Target, ribosome-binding factor A from Candidatus Taylorbacteria: MNSKVEETKKKNDKIAAIVSVAASEFFKRESDRTSMITVTRTEIKDRSKKALIYITVFPEDKEETALSFTKRKRTELHNYLINETGLVMVPFVDIEIDIGEKNRQKIEAIKLDIK

Starting binder, a nanobody: QVQLQESGGGLVQAGDSLRLSCAASGRTFNTQAMGWFRQAPGKEREFVAGITLRDGSTHYADFVKGRFTISRDNVKNTVYLQMNSLKPEDTAVYYCAASYYEDNLEYAEQYAYWGQGTQVTVSS

The predicted pose of the binder on its target:
Amino acid sequence: MNSKVEETKKKNDKIAAIVSVAASEFFKRESDRTSMITVTRTEIKDRSKKALIYITVFPEDKEETALSFTKRKRTELHNYLINETGLVMVPFVDIEIDIGEKNRQKIEAIKLDIK
Amino acid sequence: QVQLQESGGGLVQAGDSLRLSCAASGRTFNTQAMGWFRQAPGKEREFVAGITLRDGSTHYADFVKGRFTISRDNVKNTVYLQMNSLKPEDTAVYYCAASYYEDNLEYAEQYAYWGQGTQVTVSS
């Protein structure tokens, strides 16, 4: 059994949770109210040096604009993480659309409209 | 964590050339791009040129029209802006900036570190 791998995963899961919560708060504060940006998950990469934040956007036709907005705010978000979390080593962030969650949401919408 | 120092500004005549330098020091290992911005009195700060540090890709504002060239010297951790065919409209404070990211180089909010600026004045 490789307990060091399990320890690293648990540490990364804690960091991912902290980043997800903080990013959600940050995007809520910075929103221009034309779209709803939801942080769905965060993936820790490069030995905890990078954090990939996945989002969904509603309505979908605002997705490109919202993604561009969040990417322009990456430096401000990094500074927010430094100032607002207890993380010792703050990862550099990037943002992507959560394609998996986007597809799951579309399937659920079809199921709910099952006439 | 990163300090940027511009140099090379001054007063020149229209049609002259001028070379700006930006020396980077401190913890530069996370820096992925550098750029030049300018601000004339009463105007917003505007993008001039940017360069990615990984592959040296360059990006220019439309008004540059081939008159300016951004380049770098990896040994000296220095980025240059060669400005040719200067016009009075180029009169501004020129700022060097550094970014953690290789994209969106035209957006000032991308840049985490800024120099103090160097004045360029182009007389008729």

Residues are numbered sequentially along each chain, not by an antibody scheme. The site comprises target S68, K71, R72, R74, T75, H78 and N79 in helices, plus F92 and V93 in a strand. The binder meets it mainly through CDR3. All structures and binding changes here are computed, not measured.

## Mutant 1: Q110→E

Binder Q110, in CDR3, hydrogen-bonds through its backbone to target T75. With Q110→E, binding would probably be compromised. Glutamate keeps that bond and adds a salt bridge to target R74 and a hydrogen bond to the R72 backbone. These gains may not repay the cost of stripping water from a charge.

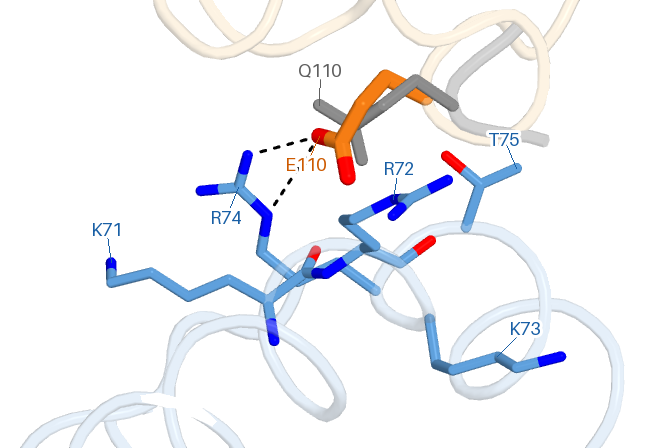
Q110→E near target R72, R74 and T75, with the old side chain gray, the new one orange and target residues blue. Here and below, any dashes link polar atoms that lie close in one sampled model; the description keeps to bonds found in a majority of the models.

## Mutant 2: Q110→L

The same glutamine, with its backbone bond to target T75, now gives way to leucine. Introducing Q110→L raises predicted affinity, and this mutant becomes the parent sequence, the best so far and the basis for further replacements. Leucine keeps the bond and rests against target R72 and R74. Arginine has a hydrocarbon stem beneath its charged tip, which likely suits a nonpolar neighbour.

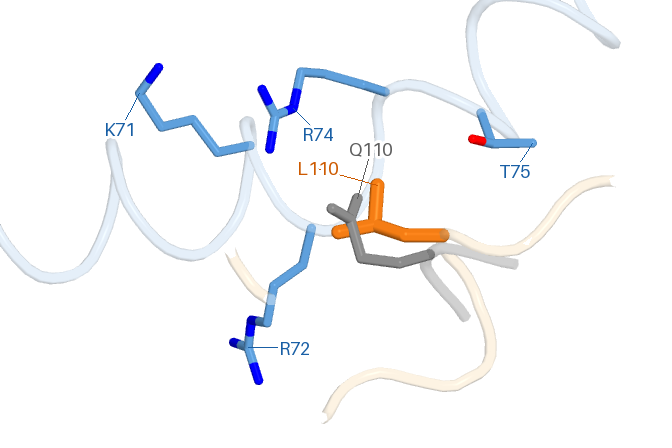
Q110→L near target R72, R74 and T75.

## Mutant 3: N104→P

Binder N104, in CDR3, only grazes target K71 and R74. The N104→P mutant is predicted to bind more loosely than the parent sequence. Proline lies against target R72 and binder D103 gains a backbone hydrogen bond to R74, but binder L110 loses its packing with R72. The rigid ring may reshape the loop unfavorably.

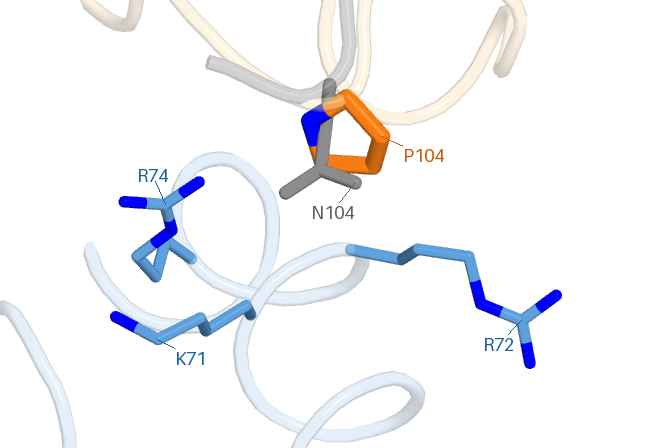
N104→P near target K71, R72 and R74.

## Mutant 4: Y100→W

Binder Y100, in CDR3, leans on target F92. With Y100→W, binding would probably improve, so the replacement is carried forward. Tryptophan keeps F92 and also reaches target T75 and H78. Its larger ring system seems to span the gap between strand and helix.

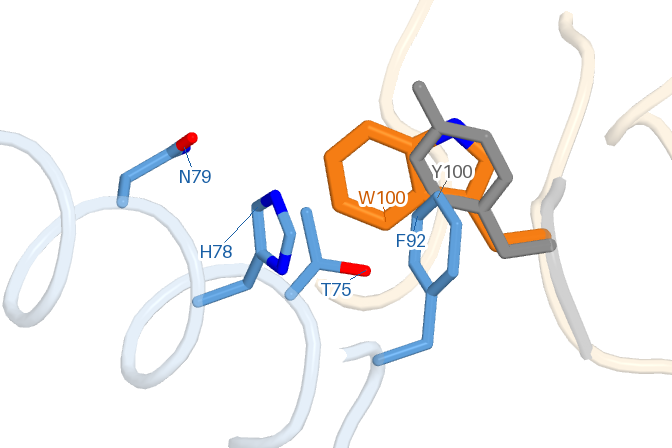
Y100→W near target T75, H78, N79 and F92.

## Mutant 5: E109→R

In the current parent sequence, CDR3 residue E109 only brushes target R72, T75 and E76. Introducing E109→R sharply lowers predicted affinity. The arginine sits near target K73, and binder Y101 loses its packing with target V93. Repulsion between positive charges is the likely cause: even a lightly engaged position feels its surroundings.

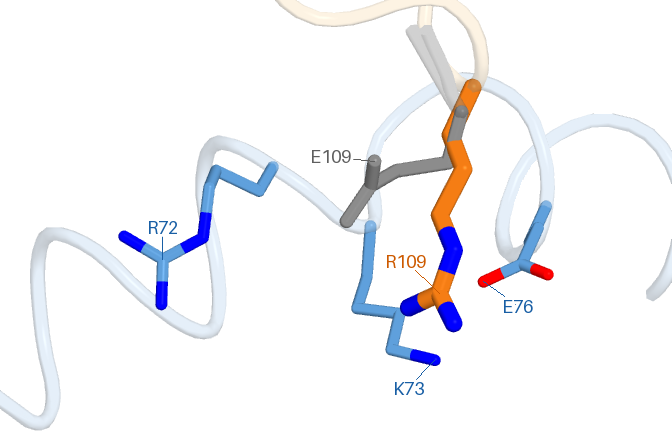
E109→R near target R72, K73 and E76.

## Mutant 6: Y107→W

Binder Y107, in CDR3, lies against target R72. The Y107→W mutant is predicted to bind more tightly and becomes the parent sequence. Tryptophan covers target S68 and K71 as well as R72, and binder E109 regains the salt bridge to R72 that it had at the start. A broad aromatic face probably suits these long, basic side chains.

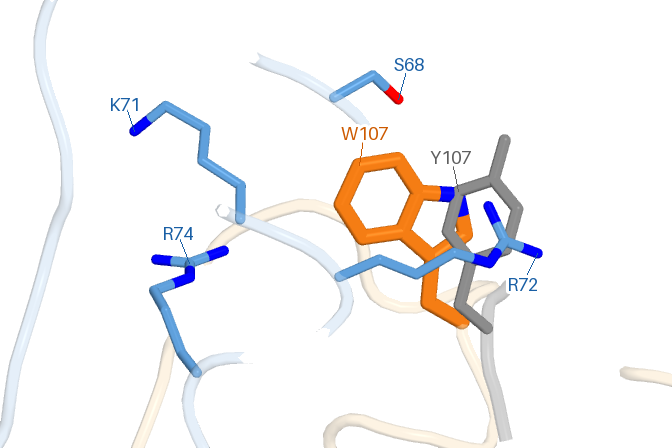
Y107→W near target S68, K71 and R72.

## Mutant 7: W100→T

Binder W100 contacts target T75, H78 and F92. With W100→T, binding would probably be severely compromised. Threonine touches only F92, and the binder shifts on the target. Tyrosine also fell short of tryptophan here, suggesting that reach to the helix matters.

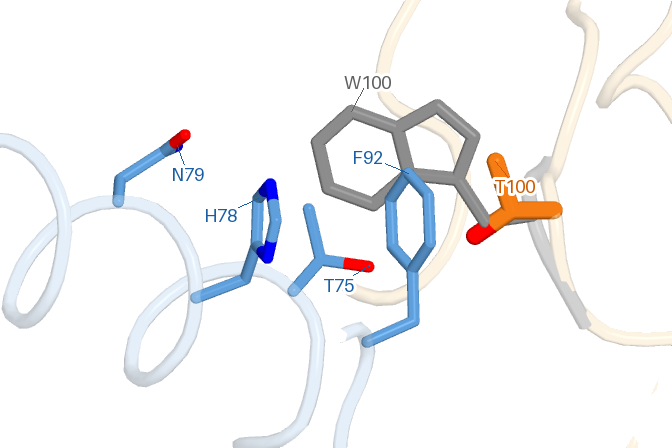
W100→T near target T75, H78 and F92.

## Mutant 8: L110→Y

Binder L110 nestles against target R72 and R74 and bonds through its backbone to T75. Introducing L110→Y greatly lowers predicted affinity. The mutant cannot be placed reliably on the target, so its contacts are unknown. The ring may be too bulky for this spot.

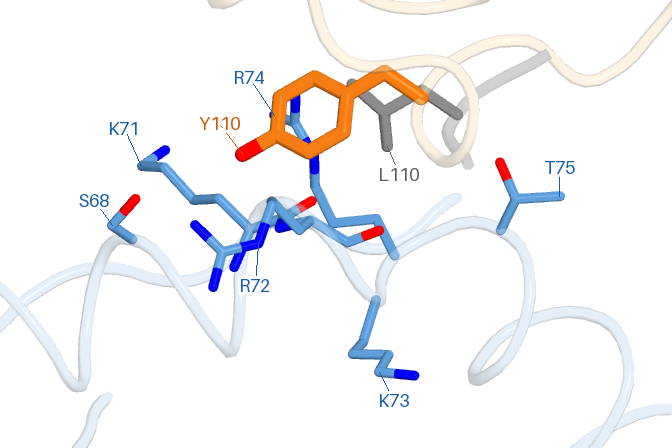
L110→Y near target R72, R74 and T75.

## Mutant 9: L110→F

Phenylalanine, which lacks tyrosine's hydroxyl, now replaces the leucine beside target R72 and R74. The L110→F mutant is expected to bind much more loosely. Again no dependable binding arrangement emerges, which points to the ring's size or shape rather than the hydroxyl.

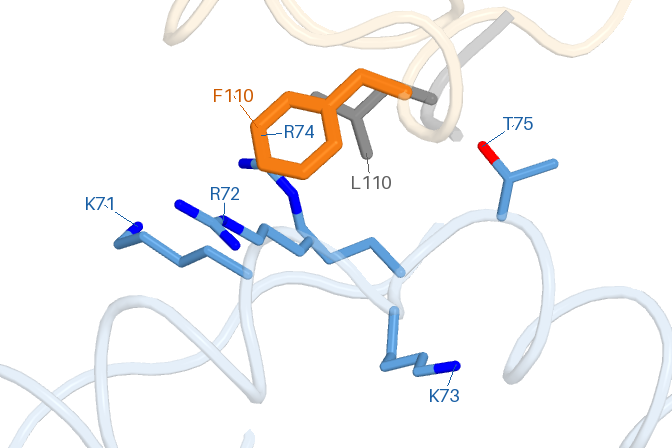
L110→F near target R72, R74 and T75.

## Mutant 10: N30→S

Binder N30, in CDR1, touches target F92. With N30→S, binding would probably be about the same, and the parent sequence stays. Serine keeps the contact, so the amide appears dispensable.

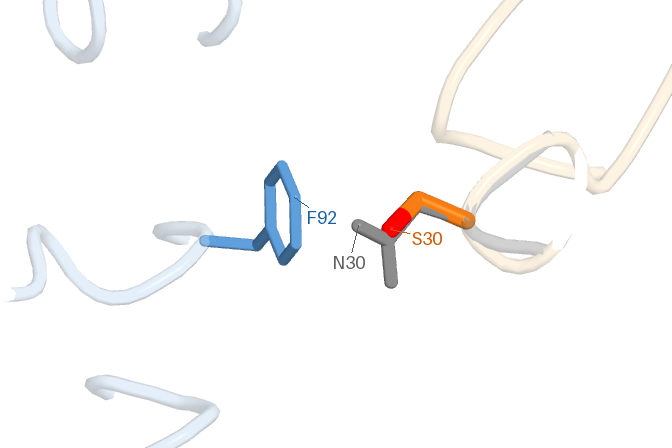
N30→S beside target F92.

## Mutant 11: N104→Q

Binder N104 now makes only glancing contact with target R74. Introducing N104→Q leaves predicted affinity roughly unchanged, and asparagine is retained. Glutamine finds no lasting partner on the target, so there seems little here for an amide to gain or lose.

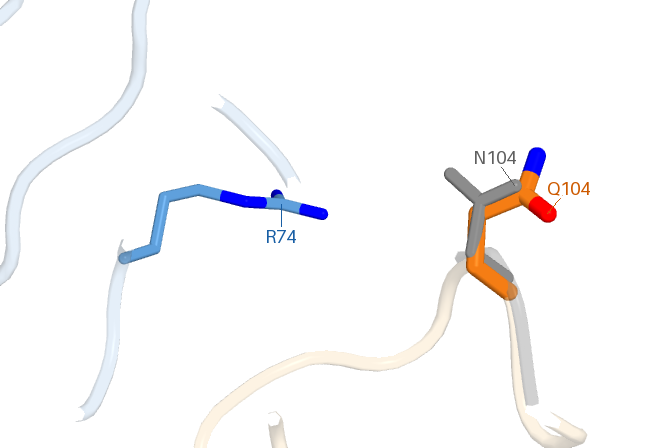
N104→Q near target R74.

## Mutant 12: W107→V

Binder W107 covers target S68, K71 and R72. The W107→V mutant is predicted to bind more loosely. Valine reaches only R72, and binder E109 loses both its packing and its salt bridge with that arginine. The large ring may help hold R72 where E109 can meet it.

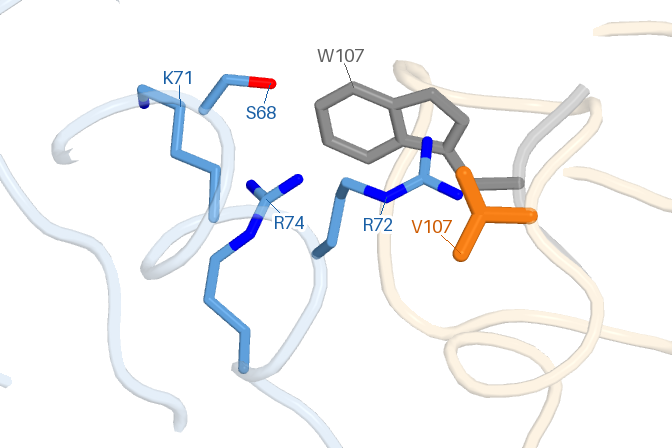
W107→V near target S68, K71 and R72.

## Mutant 13: E109→D

Binder E109 lies against target R72 and forms a salt bridge with it. With E109→D, binding would probably be little affected, so glutamate stays. Aspartate preserves both interactions. Taken with the arginine mutant, this suggests that charge matters more than length.

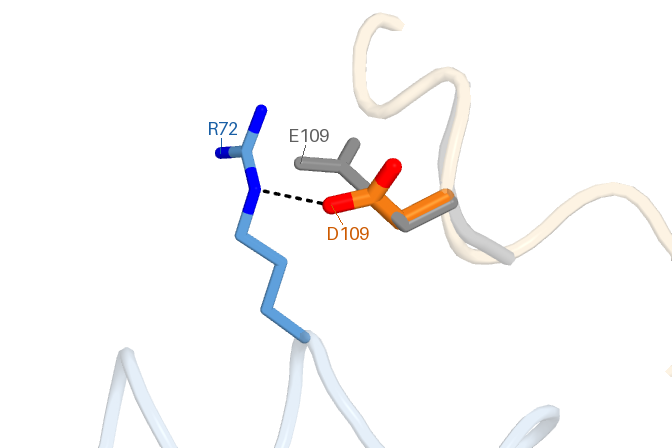
E109→D beside target R72.

## Mutant 14: D103→F

Binder D103, in CDR3, forms a salt bridge with target R74. Introducing D103→F steeply lowers predicted affinity, and the binder's position becomes uncertain. Phenylalanine both removes the charge and adds bulk, and either could be responsible.

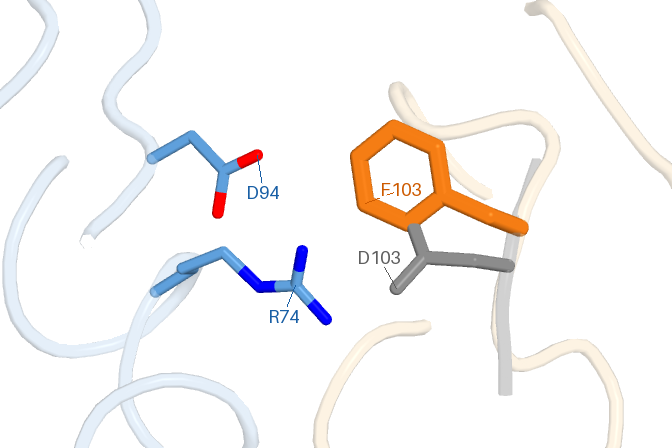
D103→F near target R74 and D94.

## Mutant 15: Y101→R

Binder Y101, in CDR3, rests against target R74 and V93 and hydrogen-bonds to the V93 backbone. The Y101→R mutant is expected to bind far more loosely. No trustworthy complex is obtained. Plausibly, arginine gives up the ring's fit while bringing positive charge close to R74.

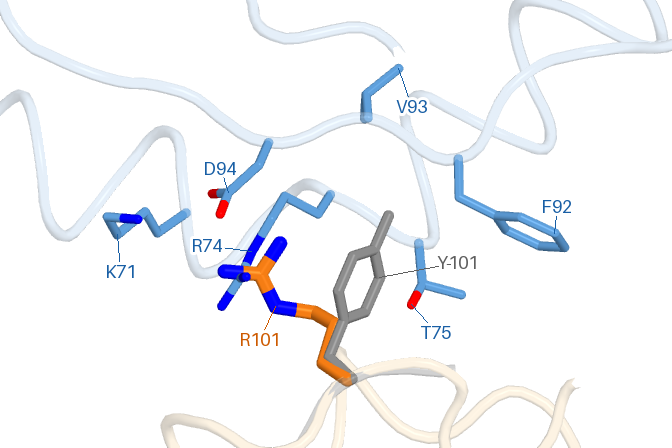
Y101→R, laid onto the parent sequence's pose, near target R74, F92 and V93.

## Mutant 16: L110→Q

This replacement restores the starting residue where leucine contacts target R72 and R74. With L110→Q, binding would probably be compromised. Glutamine keeps the backbone bond to T75 and hydrogen-bonds to R74, but the packing is gone. Nonpolar contact again appears to be worth more.

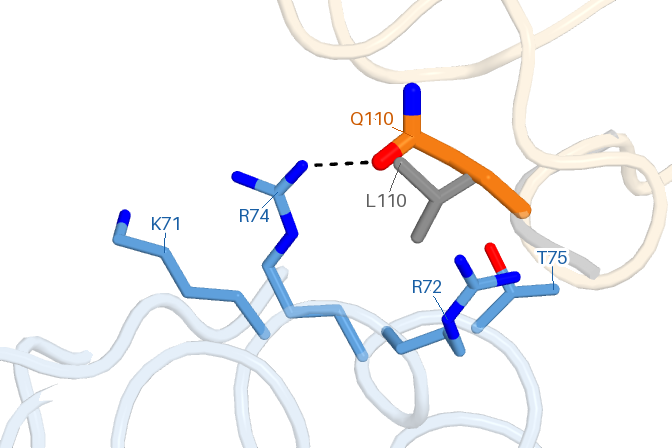
L110→Q near target R72, R74 and T75.

## Mutant 17: N104→Y

Binder N104, which just skims target R74, is exchanged for an aromatic residue. Introducing N104→Y lowers predicted affinity greatly. Tyrosine only grazes target K71 and R74, and the binder shifts. These contacts do not explain the loss, though the ring may disturb the loop.

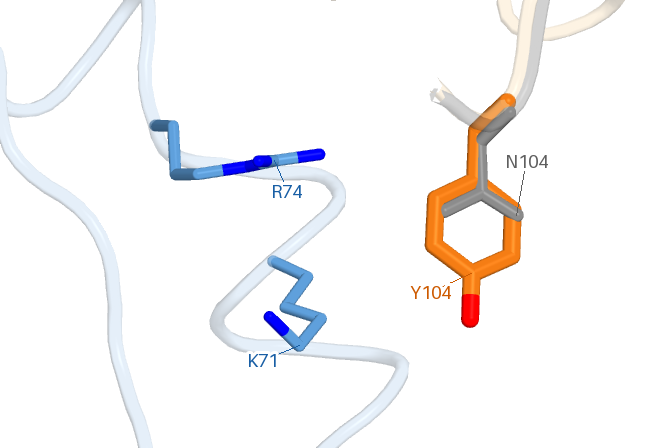
N104→Y near target K71 and R74.

## Mutant 18: L110→E

An acid replaces the leucine lying against target R72 and R74. The L110→E mutant is predicted to bind much more loosely. Glutamate forms a salt bridge with R74 and keeps the backbone bond to T75, but loses the packing. Binder D103 already pairs with R74 in the parent sequence, so another acid may add little while being costly to bury.

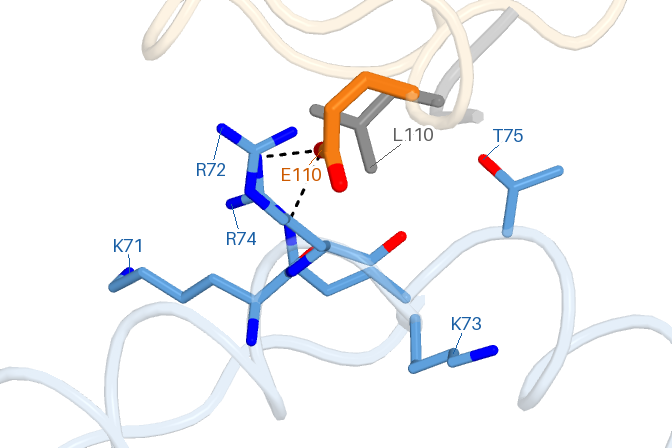
L110→E near target R72, R74 and T75.

## What the target wants

The best design carries Y100→W, Y107→W and Q110→L, and is predicted to bind far better than the start, with a confidently modelled interface.

Final binder: QVQLQESGGGLVQAGDSLRLSCAASGRTFNTQAMGWFRQAPGKEREFVAGITLRDGSTHYADFVKGRFTISRDNVKNTVYLQMNSLKPEDTAVYYCAASWYEDNLEWAELYAYWGQGTQVTVSS

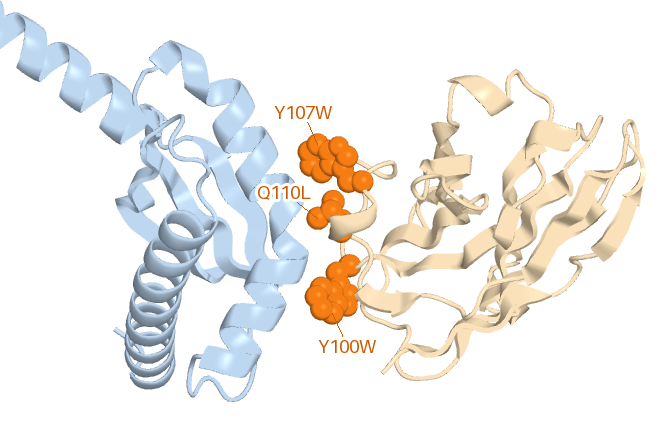
The final complex, with the target pale blue, the binder pale orange and side chains that differ from the start as orange spheres.

The predictions favor broad packing over this basic surface, supported by well-placed acids. Tryptophan is preferred at binder position 100, spanning target T75, H78 and F92, and at 107, covering S68, K71 and R72. Position 110 favors leucine against R72 and R74. Binder Y101 and D103 are best kept for their contacts with target R74 and, for the tyrosine, V93, though each was tested with only one replacement. Position 109 accepts either acid opposite R72. Position 30 tolerates serine, and 104 glutamine.

The predictions disfavor small residues at 100 and 107, arginine at 101 or 109, phenylalanine at 103, and proline or tyrosine at 104. At 110, they argue against aromatic rings and against glutamine or glutamate, even where these add a hydrogen bond or salt bridge.